Scientist: The target is a DUF6973 domain-containing protein from Bacteroidota: MNQSVEKSVLWAKKITDLHEQLAPNSCLEMQMDLHNNKIGRVIFVEHKLYQENQEIIISVLKEKIKTAGLISKPSEIENFNNEFVYLEEL

The starting nanobody, numbered sequentially like the target, is: QVQLQESGGGLVQPGSSLRLSCAASGFTFDDYRMHWVRQAPGKGPEWVSSINVGKGNTNYATSVKGRFSISRDNPSKTLYLQMNSLRPEDSAVYYCAAVDVGNLRPPLDSFDYRGQGTQVTVSS

This is the structural model for those sequences.
């Protein structure tokens, strides 16, 4: 079961594809995506997830997302240097 | 199957308090952010409050901040909304709704699950 390597590659591709598709003057959603991709890369390295299977990778990421911070404007992203962020509708 | 059952609504006078409950079953409650959304007659849905799973991260619409308090009890799979200092403008059907924590975008019309609602009427 080496599905964790496939998920690692998929994750890396998702980050790269997102960067290539984002406009230079990103909206709040795009800035959130860039932040969350950075946080995901940090967690992946810090928790050595490249050594783990898919189940463990998903579990670690889900646990981190459970404490994600709500933002409503780009300036709030800087308050969450080590945490995922999410949006709510106004 | 999946169920979200709201209760605790009623007819009350301005300034009263009510406590809404939402009993959840059929899904892993701890994998979901929970929301209260309300809809008054002739209006679109209005987001009221949300609560994430861990660390008790809570958020409120400006119109209810300071008066309403959201909470959840993960062992009993129950979401609550304590509503204090009720105003006629708070009259609506109140829905609880769930979205997977992995969905980091606004839950417009795409909540994963939503209850049938409980009526709150604030009238003198």
């Amino acid at each position: 079961m080496n599905q964790s390597v496939e998920k690692s590659v998929l994750w890396a591709k998702k980050i790269t594809d997102l960067h290539e598709q984002l406009a230079p003057n990103s909206c709040l959603e795009m800035q959130m995506d860039l932040h969350n991709n950075k946080i995901g890369r940090v967690i992946f390295v810090e928790h050595k997830l490249y050594q783990e299977n898919q189940e463990i990778i998903i579990s670690v990421l889900k646990e981190k997302i459970k404490t994600a911070g709500l933002i409503s404007k780009p300036s709030e992203i800087e308050n969450f240097n080590n945490e995922f962020v999410y949006l709510e509708e106004l | 199957q999946v169920q979200l059952q709201e209760s605790g609504g009623g007819l009350v006078q301005p300034g009263s308090s009510l406590r809404l409950s939402c009993a959840a079953s059929g899904f892993t409650f701890d994998d979901y952010r929970m929301h209260w959304v309300r809809q008054a007659p002739g209006k679109g849905p209005e987001w009221v409050s949300s609560i994430n799973v861990g660390k008790g991260n809570t958020n409120y619409a400006t119109s209810v901040k300071g008066r309403f308090s959201i909470s959840r009890d993960n062992p009993s799979k129950t979401l609550y909304l304590q509503m204090n200092s009720l105003r006629p403008e708070d009259s609506a059907v109140y829905y609880c709704a769930a979205v997977d924590v992995g969905n980091l975008r606004p839950p417009l019309d795409s909540f994963d699950y939503r209850g049938q609602g409980t009526q709150v009427t604030v009238s003198s």

Where do they meet?

Colleague: The binder's CDR1 and CDR2 gather around target Lys66, near the end of a helix. CDR3 touches that helix, another carrying Met32 and Asp33, and the loop from Tyr86 to Glu89. All structures and outcomes here are computed predictions, untested by experiment.

Scientist: What does the first round, p.Asn52Phe + p.Leu104Ile in the binder, do?

Colleague: Asn52 hydrogen-bonds to the target backbone at Lys66 and Ala68; Leu104 rests against target Met32 and Tyr86 and pairs backbones with Leu87. The variant scores below the start, which stays. No reliable pose emerges to explain why.

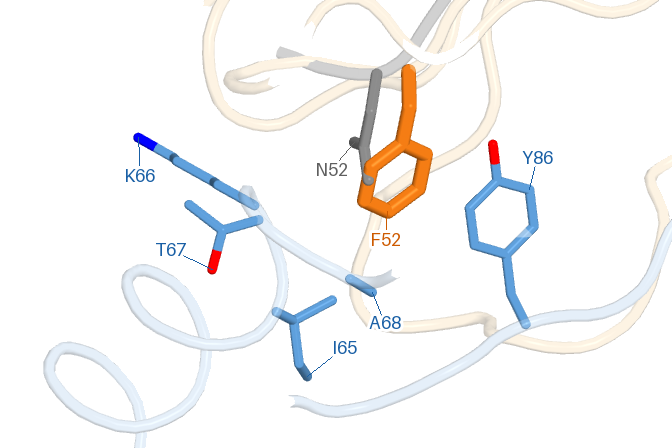
p.Asn52Phe near target Lys66 and Ala68, with the old side chain gray, the new orange and target residues blue. Dashes in these pictures mark polar contacts in a single prediction; the text counts only contacts that most of the models share.

Scientist: And p.Leu108Ile?

Colleague: Leu108 lies against target Glu89. The modelled interaction is essentially unchanged, so leucine stays. Isoleucine only grazes Glu89, suggesting that contact matters little.

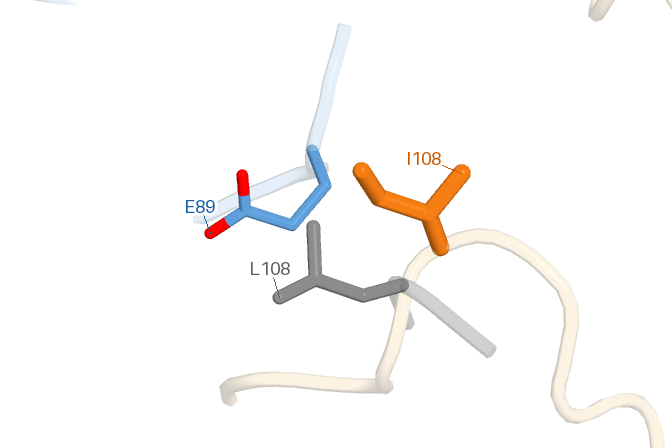
p.Leu108Ile beside target Glu89.

Scientist: What about p.Asn52Ser + p.Gly102Phe?

Colleague: Asn52 has its bonds to the target backbone, while Gly102 just brushes target Ile65. The pair is predicted to stabilize the complex and becomes the running best. Ser52 loses those bonds, and binder Arg33 its salt bridge to target Glu88, but Phe102 covers target Ile58, Lys62 and Ile65. Burying that helix surface may outweigh the losses, though neither mutation is isolated.

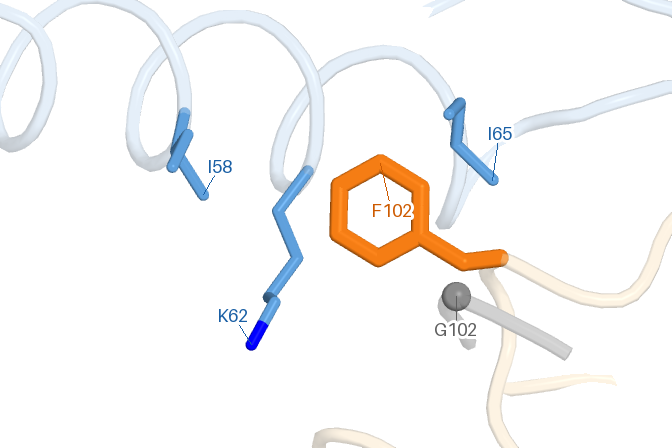
p.Gly102Phe with target Ile58, Lys62 and Ile65.

Scientist: How does p.Arg33Tyr fare?

Colleague: Arg33 leans on target Tyr86. The variant scores far below the running best and is dropped. Its pose is uncertain; perhaps a rigid ring fits poorly where flexible arginine lies.

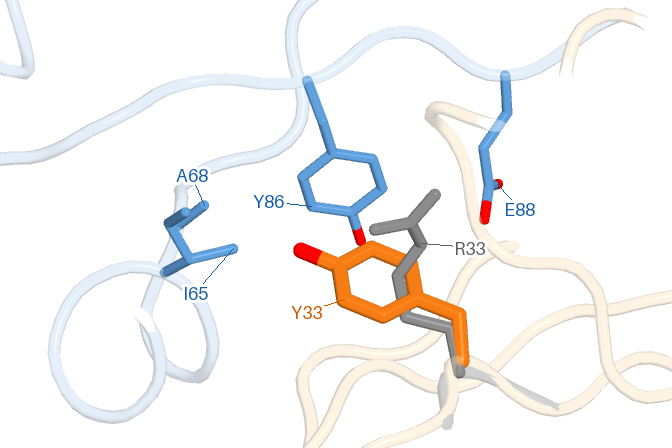
p.Arg33Tyr overlaid on the earlier pose, near target Tyr86 and Glu88.

Scientist: And p.Val53Ile + p.Leu104Thr?

Colleague: Val53 touches target Lys66, and Leu104 touches Met32, Tyr86 and Leu87. The modelled interaction gets weaker, so neither is kept. The same contacts persist and don't explain the decline, though threonine offers less hydrophobic surface.

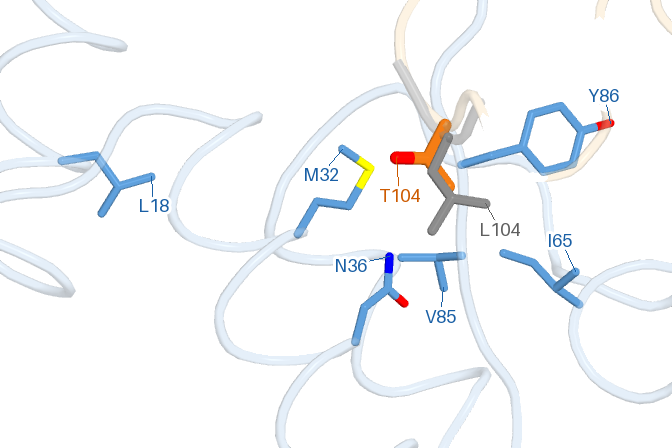
p.Leu104Thr with target Met32 and Tyr86.

Scientist: What happens with p.Ser50Leu + p.Arg105Leu?

Colleague: Ser50 hydrogen-bonds to target Glu88; Arg105 touches target Leu22 and forms salt bridges with Glu29 and Asp33. The pair is predicted to weaken binding greatly and is discarded. There is no dependable pose, but leucine can supply neither polar interaction, a plausible cause.

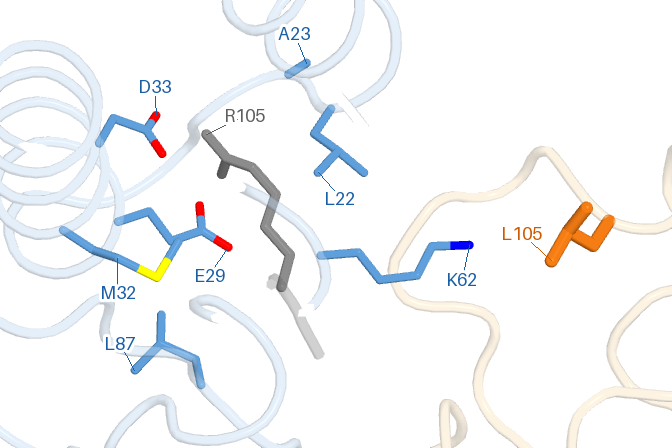
p.Arg105Leu overlaid on the earlier pose, near target Glu29 and Asp33.

Scientist: And p.Asp30Glu + p.Phe102Tyr?

Colleague: Asp30 grazes target Lys66, while Phe102 covers Ile58, Lys62 and Ile65. This scores below the running best, which stands. Glu30 makes no lasting contact, Tyr102 trades Ile58 for Lys66, and binder Asp31 loses its salt bridge to Lys62. The added hydroxyl may suit this hydrophobic patch poorly, although Glu30 could contribute.

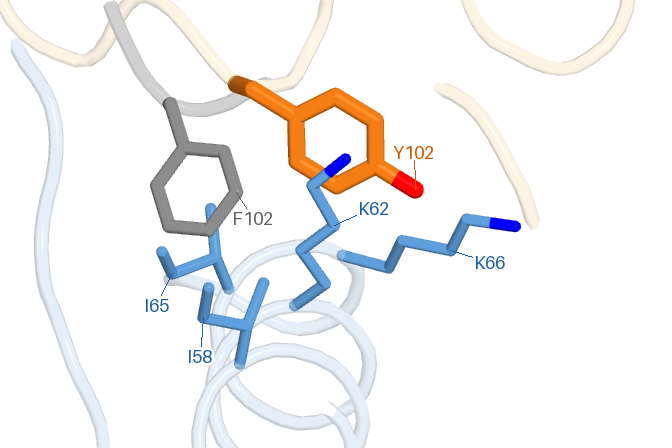
p.Phe102Tyr with target Ile58, Lys62, Ile65 and Lys66.

Scientist: What of p.Asn59Thr + p.Val101Leu?

Colleague: Asn59 meets target Leu70; Val101 sits against Ile65 and Lys66. The modelled interaction gets much weaker, and both are dropped. Without a trustworthy pose, the cause remains open.

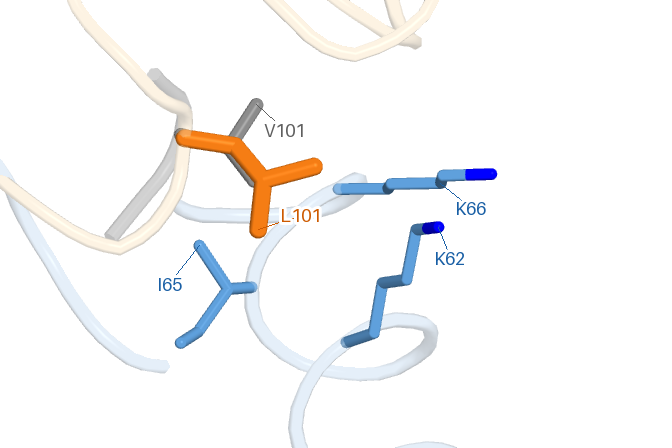
p.Val101Leu near target Ile65 and Lys66.

Scientist: And p.Asp30His + p.Pro106Asp?

Colleague: Asp30 scarcely reaches target Lys66, whereas Pro106 lies along Leu87, Glu88 and Glu89. The pair is predicted to destabilize the complex severely and is set aside. The pose is unresolved, but those glutamates might repel an aspartate.

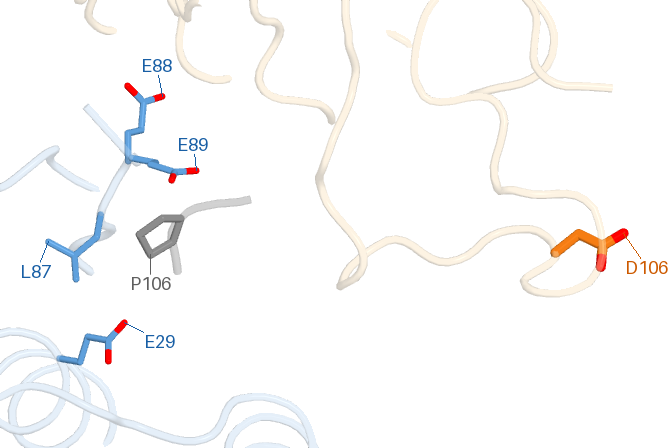
p.Pro106Asp overlaid on the earlier pose, near target Leu87, Glu88 and Glu89.

Scientist: How about p.Val53Trp + p.Arg105Met?

Colleague: Val53 contacts target Lys66, and Arg105 pairs with Glu29 and Asp33. The variant scores below the running best and is not kept. Trp53 adds target Ile65 and Tyr86, while Met105 touches Glu29 and Met32 without salt bridges. The extra packing may not repay the lost charge pairing.

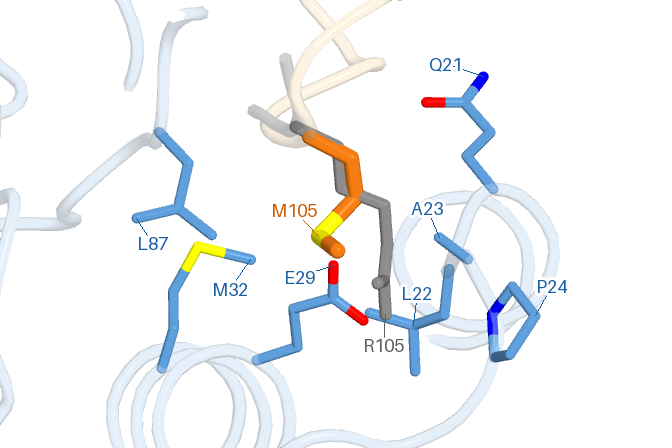
p.Arg105Met with target Glu29 and Met32.

Scientist: And p.Asp31Leu + p.Gly54Asn?

Colleague: Asp31 forms salt bridges with target Lys62 and Lys66; Gly54 shares a backbone hydrogen bond with Lys66. Predicted binding weakens sharply, so neither stays. No clear pose results. Losing the charge could be responsible, as could losing glycine's backbone freedom.

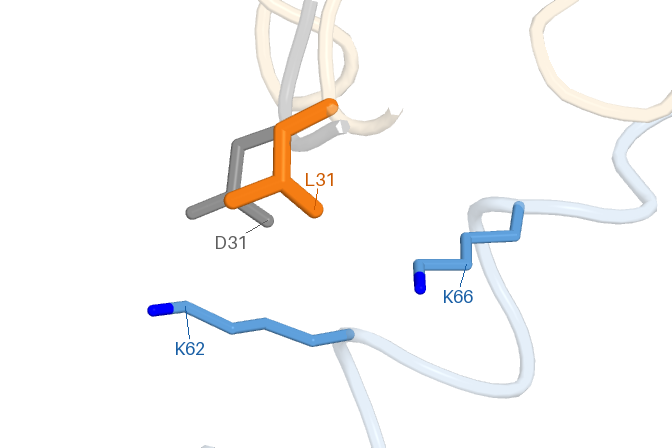
p.Asp31Leu beside target Lys62 and Lys66.

Scientist: What does p.Arg33Glu do?

Colleague: Arg33 still rests on target Tyr86. The mutation scores far below the running best and is rejected. Its placement is uncertain, but since tyrosine also fares badly, a long, positive side chain probably suits this spot near target Glu88.

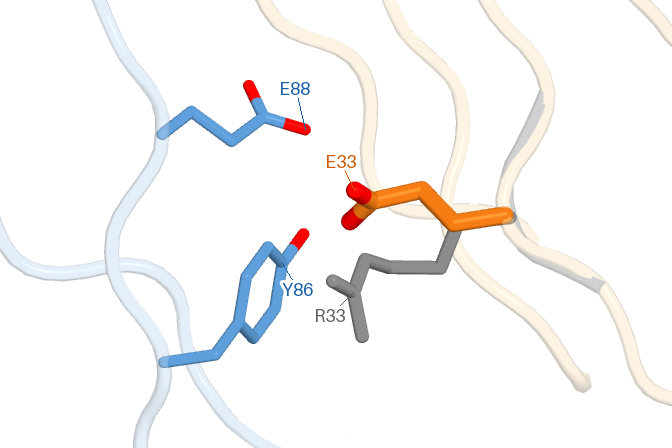
p.Arg33Glu overlaid on the earlier pose, near target Tyr86 and Glu88.

Scientist: And p.Asn57Val + p.Phe102Trp?

Colleague: Asn57 skims target Ala68 and Gly69; Phe102 covers Ile58, Lys62 and Ile65. The modelled interaction gets much stronger, making this the running best. Val57 meets target Leu70, and Trp102 lies against Leu61, Lys62 and Ile65. Both plausibly bury more hydrophobic surface, and their contributions cannot be separated.

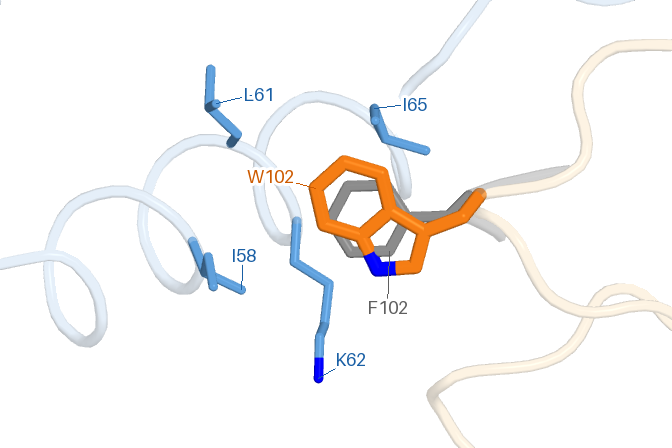
p.Phe102Trp with target Ile58, Leu61, Lys62 and Ile65.

Scientist: What about p.Arg105Tyr + p.Pro107Ser?

Colleague: Arg105 bridges to target Glu29 and Asp33 and touches Met32; Pro107 grazes Glu88. The pair scores about level with the running best and is not adopted. Tyr105 hydrogen-bonds to Asp33 and the Glu29 backbone, nestling among target Leu22, Met32 and Leu87, which may replace the salt bridges. Ser107, just reaching target Leu90, could also mask a cost.

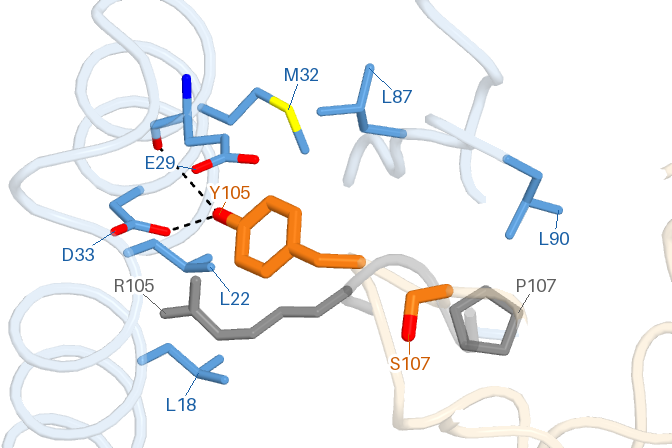
p.Arg105Tyr + p.Pro107Ser with target Glu29, Met32, Asp33 and Leu90.

Scientist: And p.Pro107Thr?

Colleague: Pro107 has only that glancing contact with target Glu88. The mutation is predicted to strengthen binding and joins the running best. Thr107 merely brushes target Glu89 and Leu90, but binder Trp47 and Leu108 now settle against Leu90, while Pro106 loses some packing. The benefit seems indirect: removing proline may let CDR3 rearrange.

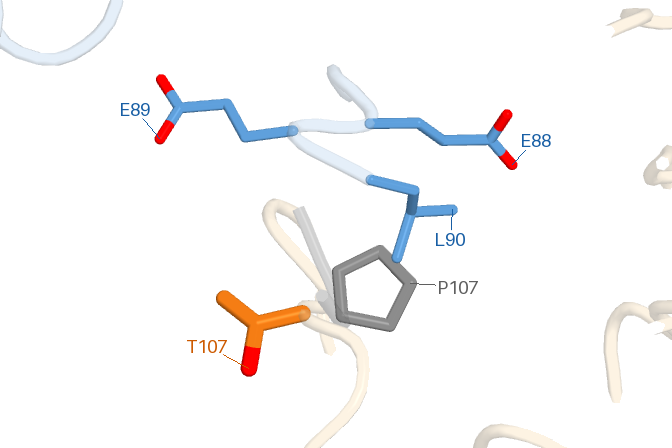
p.Pro107Thr near target Glu88, Glu89 and Leu90.

Scientist: How does p.Trp102Tyr + p.Leu108Val fare?

Colleague: Trp102 covers target Leu61, Lys62 and Ile65; Leu108 touches Leu90. The pair is predicted to destabilize the complex greatly and is dropped. No pose is reliable, though both smaller side chains could sacrifice hydrophobic contact.

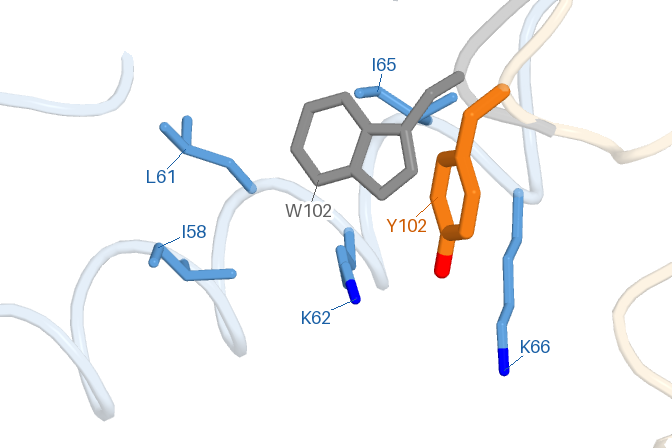
p.Trp102Tyr with target Leu61, Lys62 and Ile65.

Scientist: Which design ranks highest overall?

Colleague: The one carrying p.Asn52Ser + p.Asn57Val + p.Gly102Trp + p.Pro107Thr. It scores far above the start, with a confidently predicted interface: QVQLQESGGGLVQPGSSLRLSCAASGFTFDDYRMHWVRQAPGKGPEWVSSISVGKGVTNYATSVKGRFSISRDNPSKTLYLQMNSLRPEDSAVYYCAAVDVWNLRPTLDSFDYRGQGTQVTVSS

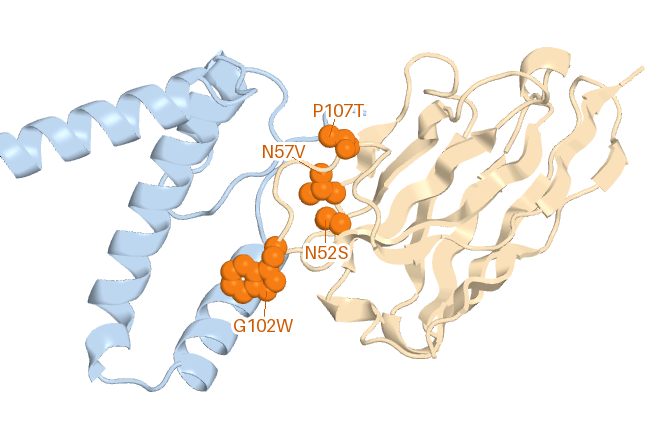
The final complex, with the target pale blue, the binder pale orange and side chains differing from the start as orange spheres.

Scientist: So what does this target want from a binder?

Colleague: The predictions favor hydrophobic packing flanked by matching charges. A large hydrophobic aromatic at binder position 102 covers the target helix around Ile65, and valine at 57 meets target Leu70, though the evidence comes from paired mutations. Binder Val101, Leu104 and Leu108 add packing, and threonine is preferred to proline at 107.

On the polar side, they favor keeping Arg33 against target Tyr86, acidic Asp31 facing Lys62 and Lys66, small Ser50 bonding to Glu88, and Gly54 beside the Lys66 backbone. Binder position 105 seems to need a partner for target Glu29 and Asp33: arginine, or possibly tyrosine.

The clearest thing to avoid is tyrosine or glutamate at binder position 33. Less certainly, the paired rounds argue against tyrosine at 102, aspartate at 106, and hydrophobic replacements for the residues that engage the target's charges.